The binder covered one face of a DUF3247 family protein from Pseudoxanthomonas, where a helix lay beside a short stretch of β-sheet. This surface mixed charged side chains, several of them arginines, with small and medium hydrophobic ones. The binder was a nanobody, and both chains are numbered sequentially rather than by an antibody scheme.

Target (possibly one domain of the protein): MNELPERIVESQEEIARLEALCRVLDDQAQVRLRLADGSYVDGVVAVRPSMQTFRLDGREGTNALLRLEPLSGTTPPRYLWLDGVAEVIRLGTA

Starting nanobody: DVQLVESGGGLVQPGGSLRLSCAASGRTSDILSSGWFRQAPGKAREFVVAINVLGTREDAVSLEGRFTISRDNAKNTVYLQINSLRPEDTAVYYCASAFSVSRDKLSDEDRYDYWGQGTLVTVSS

Here is the predicted structure of the unmutated complex.
């Protein structure tokens, strides 16, 4: 996946928060995420996201791309940038 | 499911210190937030201090930093250190845990999924 994020995080405090989110979003975790706009999305974390470095508008920073598989059924996976995740609720493991 | 058991309460003198323990069992690897609340006789339960796995810590400002939360991951135990005890600290102290973590305030009781039965702290006058 070669998409660029709309935002990057640059401060050490925000970077540490994203790193912790990556650890919380472990393989096979079933989660409900609250996004920055207040909406919710449920899914299974197939692969723990990892931090990546990006250059955006001449600035360098980090973000992480999360892929959520559906909890059941045939809906397509969702792709979300972790800086946009306001809340993680663990529902269990698949 | 998680079961929480508080211990360490008792009778203490004003100005003293006390350490409460909250032992967790069950799905302890799913706990993302931990906190302490207290309820004095005839009063609503109030927030004391909390911590989450993202490193966020929140203290009740009115308690002037006298209450400190810590965690021992090997024992699945959360602690509350209470210093400079005052008679108004007399209350039942509850530990709470949640399978969630957010950027929002940790003080909201509705965010916690599991609660202990409480342990009584009495500060003599």
């Amino acid at each position: 996946m070669n998409e660029l994020p709309e935002r990057i995080v640059e401060s050490q405090e925000e970077i540490a928060r994203l790193e912790a989110l990556c650890r919380v979003l472990d393989d096979q975790a079933q989660v409900r995420l609250r996004l920055a706009d207040g909406s919710y999305v449920d899914g299974v974390v197939a692969v723990r996201p990892s931090m990546q470095t990006f250059r955006l508008d001449g600035r360098e920073g980090t973000n992480a791309l999360l892929r959520l598989e559906p909890l059941s059924g045939t809906t397509p996976p969702r792709y979300l940038w972790l800086d946009g995740v306001a809340e993680v609720i663990r529902l269990g493991t698949a | 499911d998680v079961q929480l058991v508080e211990s360490g309460g008792g009778l203490v003198q004003p100005g003293g210190s006390l350490r409460l323990s909250c032992a967790a069992s069950g799905r302890t690897s799913d706990i993302l937030s931990s906190g302490w609340f207290r309820q004095a006789p005839g009063k609503a339960r109030e927030f004391v201090v909390a911590i989450n796995v993202l490193g966020t810590r929140e203290d009740a400002v009115s308690l002037e930093g006298r209450f400190t939360i810590s965690r021992d991951n090997a024992k699945n135990t959360v602690y509350l250190q209470i210093n400079s005890l005052r008679p108004e600290d007399t209350a039942v102290y509850y530990c709470a845990s949640a399978f969630s973590v957010s950027r929002d305030k940790l003080s909201d009781e509705d965010r916690y999924d599991y609660w202990g039965q409480g342990t009584l702290v009495t500060v003599s006058s």

All structures and effects on binding were computed, and none was tested experimentally. Each mutant was made from the best design so far, called the parent, and compared with it. Replacements always refer to the binder.

## Mutant 1: R27Y+D104E

R27 in CDR1 only grazed target L91 and G92, while D104 in CDR3 formed a salt bridge with target R34. Under R27Y+D104E, the interface was predicted to become weaker. No reliable binding pose emerged. Glutamate keeps the charge but reaches farther and may have fitted R34 less well, although the two replacements could not be separated.

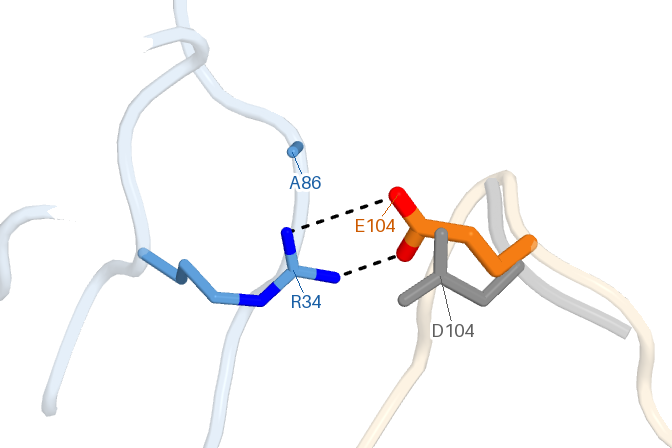
D104E near target R34 and A86, with the old side chain in gray, the new one in orange and target residues in blue. In every panel, a dashed line is a polar contact in that particular model; the text counts only contacts that most of the models share.

## Mutant 2: R27L

This time R27, with its marginal contact to target L91 and G92, was replaced alone. The mutant's predicted affinity was about the same, and the starting design remained the parent. L27 made no consistent contact with the target, which suggested that the arginine had contributed little.

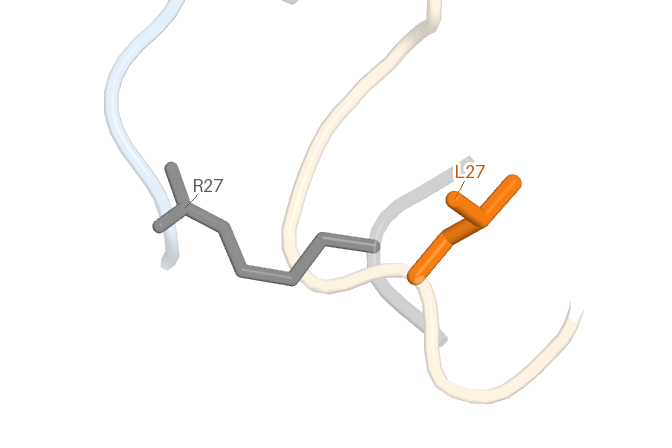
R27L, with the old binder laid onto the new pose and no target residue close enough to draw.

## Mutant 3: T56E

T56 in CDR2 had no stable contact with the target. T56E was predicted to be highly beneficial for binding, and the mutant became the parent. E56 formed a salt bridge with R17 on the target helix, and binder L54 now also packed against that arginine. The carboxylate probably supplied a missing countercharge, since R17 already lay near another positive residue, binder R103.

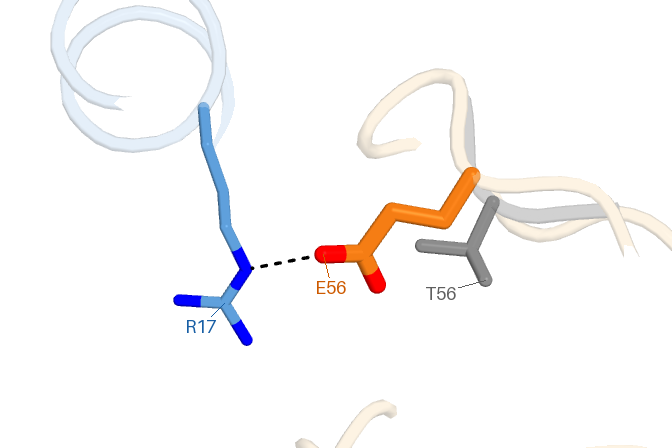
T56E and target R17.

## Mutant 4: F99Q

F99 in CDR3 formed a backbone-to-backbone hydrogen bond with target R90. With F99Q in place, the target was predicted to be engaged far worse than by the parent. Q99 kept that bond and added another to the R90 backbone, while binder D30 stopped packing against R90. These small changes did not readily explain so large a drop.

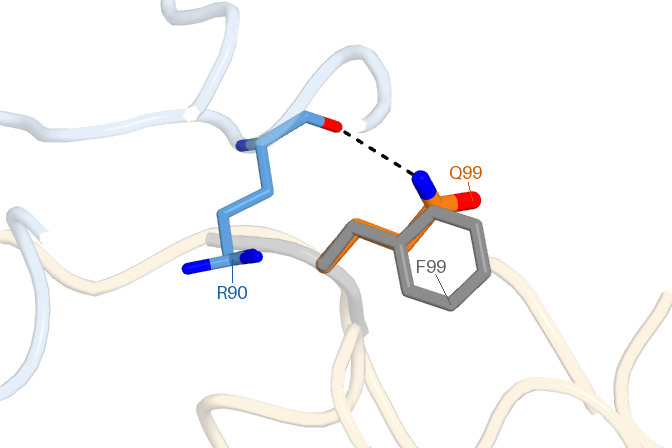
F99Q and target R90.

## Mutant 5: L54V+S102Y

L54 in CDR2 lay against R17, A20 and L21 of the target helix, and S102 in CDR3 against target E87. Under L54V+S102Y, the interface was expected to become much weaker. The complex could not be modeled with confidence. Tyrosine may have been too bulky beside the target strand, or β-branched valine may have suited the helix poorly, but neither was tried alone.

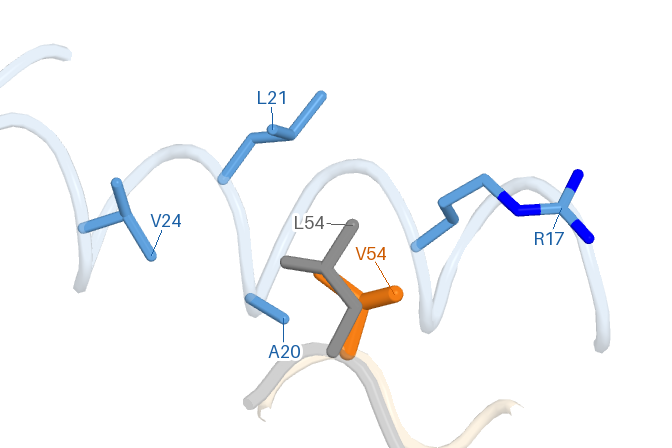
L54V with target R17, A20, L21 and V24.

## Mutant 6: L54A+F99Q

The parent still had L54 against target R17, A20 and L21, and F99 bonded to the backbone of target R90. The predicted affinity of L54A+F99Q increased, and both replacements were carried forward. A54 touched only R17, Q99 kept the backbone bond, and binder D30 lost its packing and salt bridge with R90. CDR3 gained contacts: V101 with target L21, R103 with target A86, and a hydrogen bond from S102 to target R34.

Because F99Q alone had fared badly, L54A made the difference when glutamine was at position 99. The smaller side chain may have let CDR3 settle closer to the target. Its effect alongside F99 remained unknown.

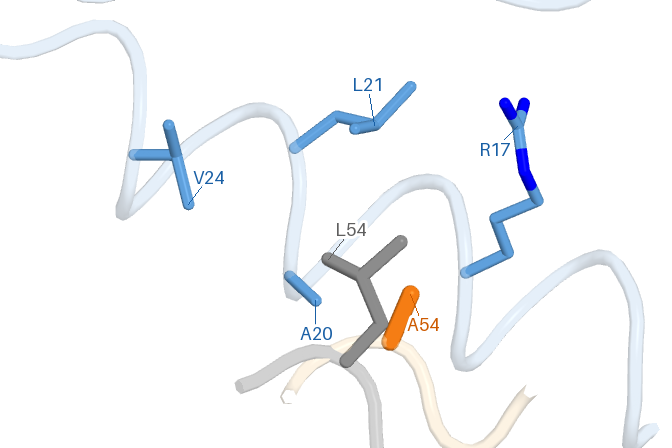
L54A with target R17, A20, L21 and V24.

## Mutant 7: D104Y

D104 in CDR3 was paired with target R34 through a salt bridge. D104Y was predicted to be strongly detrimental to binding. Y104 hydrogen-bonded to R34 and packed against target R34, A86 and E87. However, binder S102 and K105 lost contacts with R34, and V101 lost target L21. A neutral ring apparently could not make up for the missing charge pair and the disturbance to its neighbors.

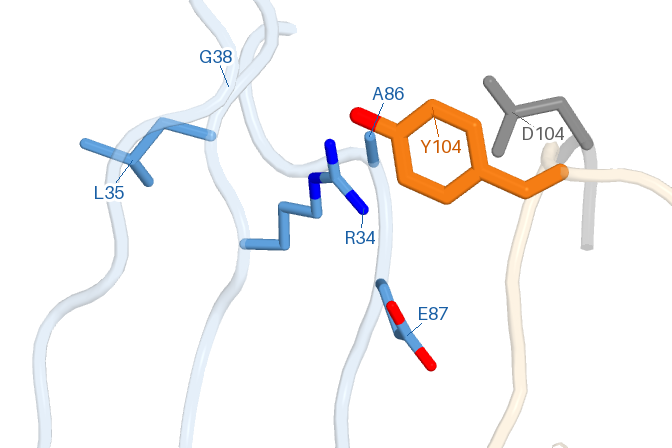
D104Y with target R34, A86 and E87.

## Mutant 8: E56T

E56 packed against target R17 and formed a salt bridge with it, and this replacement restored the original threonine. With E56T in place, the modeled binder engaged the target worse than the parent did. T56 again found no lasting contact. The reversal supported the value of the charge pair in a second sequence background.

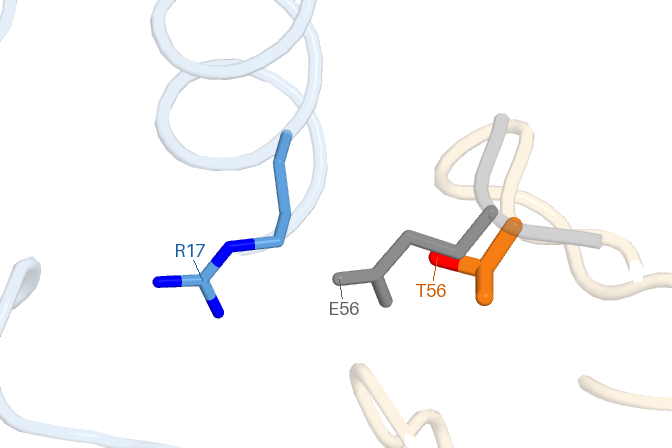
E56T and target R17.

## Mutant 9: L32G

L32 in CDR1 rested against target V24 and R90, spanning helix and strand. Under L32G, the predicted interface became much weaker. The mutant had no dependable pose. Glycine probably left a gap where leucine had covered nonpolar surface, and it may also have loosened the loop.

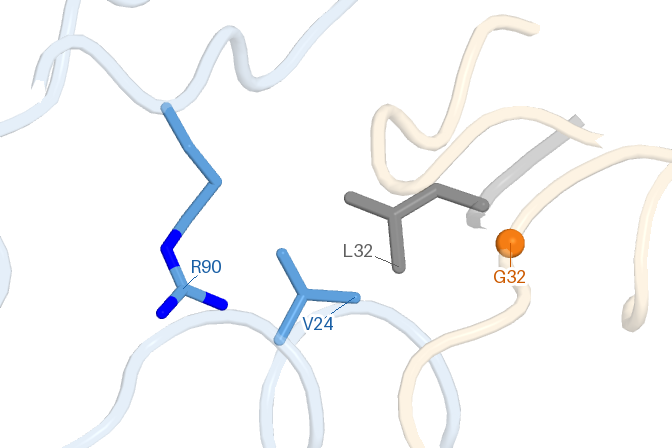
L32G with target V24 and R90.

## Mutant 10: Q99T+K105F

In CDR3, Q99 held the backbone bond to target R90 and K105 packed against target R34. The computed affinity of Q99T+K105F decreased. T99 and F105 each preserved the contact of the residue it replaced, so the contacts did not account for the decline, and neither replacement could be singled out.

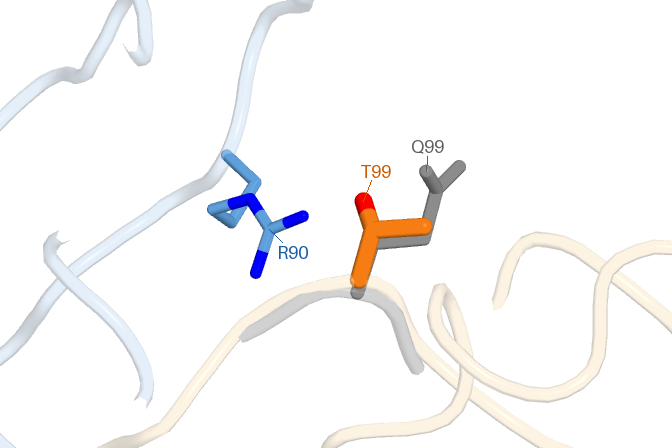
Q99T and target R90.

## Mutant 11: N52S

N52 in CDR2 made no persistent contact with the target. N52S was predicted to benefit binding, and this mutant became the parent. S52 made no such contact either, but its surroundings shifted. Binder V101 traded packing against target L21 for V88, K105 gained target E87, and A54 lost target R17. The effect was presumably indirect, perhaps through the smaller side chain letting the loops sit differently.

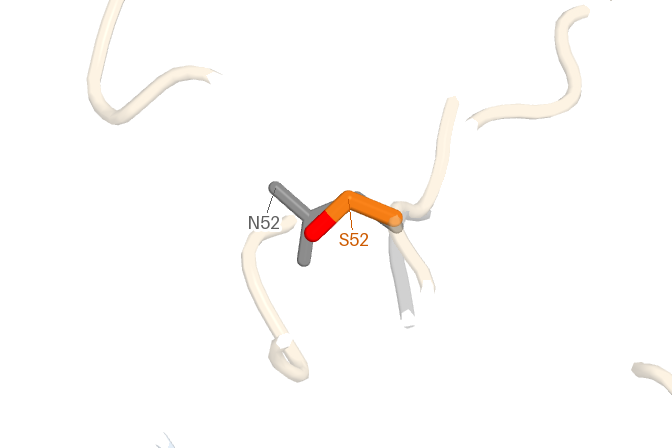
N52S, with no target residue close enough to draw.

## Mutant 12: K105N

K105 in CDR3 now lay against both R34 and E87 of the target. With K105N in place, the target was predicted to be engaged about as well as by the parent, which was retained. N105 only brushed those residues, and binder R111 was no longer near the like charge of R34. Either the lysine's packing mattered little, or reduced repulsion offset its loss.

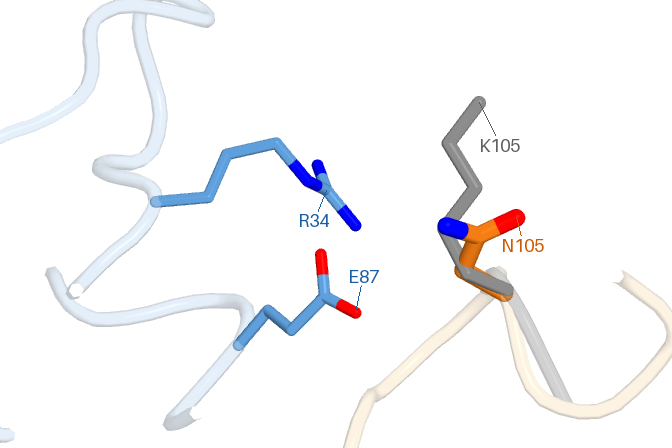
K105N with target R34 and E87.

## Mutant 13: R111M

R111 in CDR3 formed a salt bridge with target E87 while lying close to the positive target R34. Under R111M, the interface was expected to weaken. M111 had no consistent target contact, and binder K105 stopped packing against E87. The attraction to E87 seemed to have outweighed any repulsion from R34.

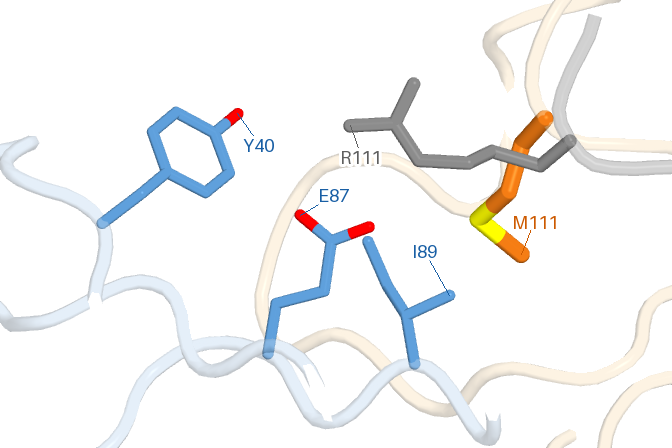
R111M with target Y40, E87 and I89.

## Mutant 14: R103Y

R103 in CDR3 formed a salt bridge with target E14 and a backbone hydrogen bond with target A86. It also packed against A86 and, despite the shared charge, target R17. The predicted affinity of R103Y fell sharply.

Y103 kept the backbone bond and packed against target R17 and L21, while binder A54 and E56 reached target A20. However, both the E14 salt bridge and the one between E56 and R17 disappeared, as did some packing by binder V101 and K105. The ring probably rearranged the contacts along the helix, exchanging charge pairs for less useful packing.

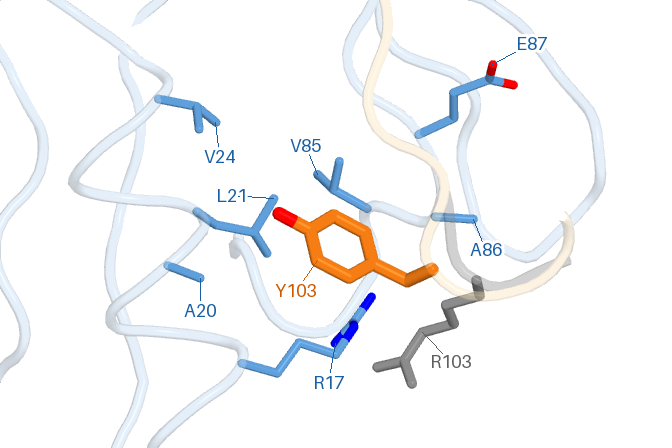
R103Y with target R17, A20, L21 and A86.

## Mutant 15: S102K

S102 in CDR3 hydrogen-bonded to target R34 and packed against target E87. S102K was predicted to be very harmful to binding. No convincing pose was obtained. Although lysine might have paired with E87, it brought length and positive charge next to R34. A need for a small side chain would fit both this result and that of the S102Y-containing mutant.

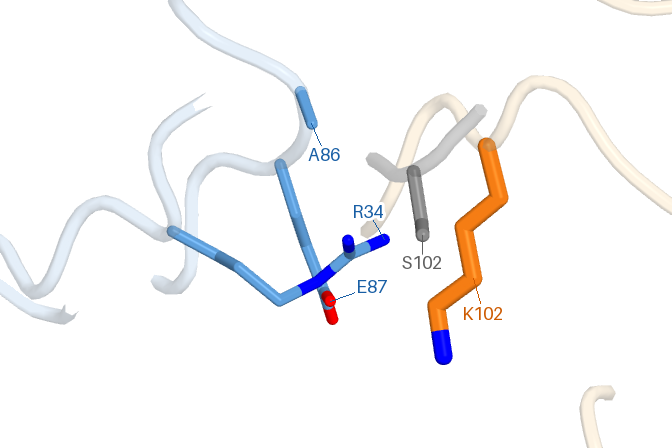
S102K with target R34, A86 and E87.

## Mutant 16: L32M+Q99Y

L32 in CDR1 touched target V24 and R90, and Q99 in CDR3 made the backbone bond to R90. With L32M+Q99Y in place, predicted engagement of the target was far worse than the parent's. M32 kept only V24, and Y99 packed against R90 without the backbone bond. Binder V101 moved its packing from target V88 to L21, and A54 regained target R17. A looser hold on the strand around R90 was a plausible cause, though either replacement could have been responsible.

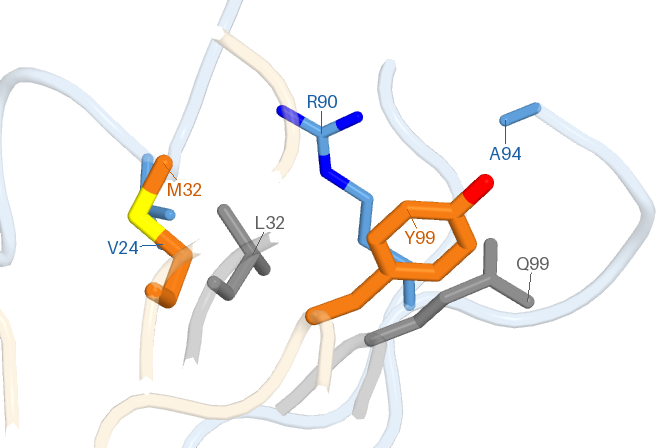
Q99Y and L32M with target V24, R90 and A94.

## The resulting design and what the target favored

The best design was mutant 11, carrying N52S+L54A+T56E+F99Q. It was predicted to bind far better than the starting nanobody, and its interface was modeled with confidence.

Final nanobody: DVQLVESGGGLVQPGGSLRLSCAASGRTSDILSSGWFRQAPGKAREFVVAISVAGEREDAVSLEGRFTISRDNAKNTVYLQINSLRPEDTAVYYCASAQSVSRDKLSDEDRYDYWGQGTLVTVSS

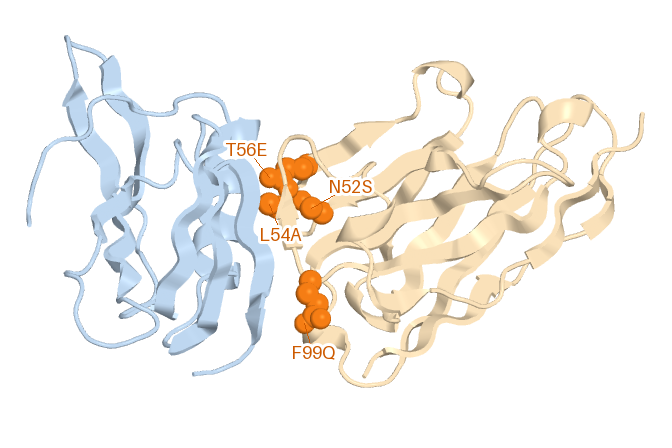
The whole final complex, with the target in pale blue, the binder in pale orange and side chains that differ from the start as orange spheres.

The predictions favored a CDR3 running along the target strand, with backbone hydrogen bonds from binder positions 99, 101 and 103 to target R90, V88 and A86. Around this core they favored complementary charges: glutamate at binder 56 for target R17, aspartate at 104 for R34, and arginines at 103 and 111 for E14 and E87. Leucine at binder 32 covered target V24 and R90, and a small polar serine suited 102. In CDR2, serine was preferred to asparagine at 52, and alanine to leucine at 54 when 99 was glutamine. Binder 27 tolerated leucine and 105 tolerated asparagine.

The predictions argued against trading salt bridges for aromatic or hydrophobic side chains, placing a long or bulky residue at 102, or removing the side chain at 32. They also cautioned against judging a replacement in only one background, since F99Q was unfavorable alone yet part of an improvement with L54A.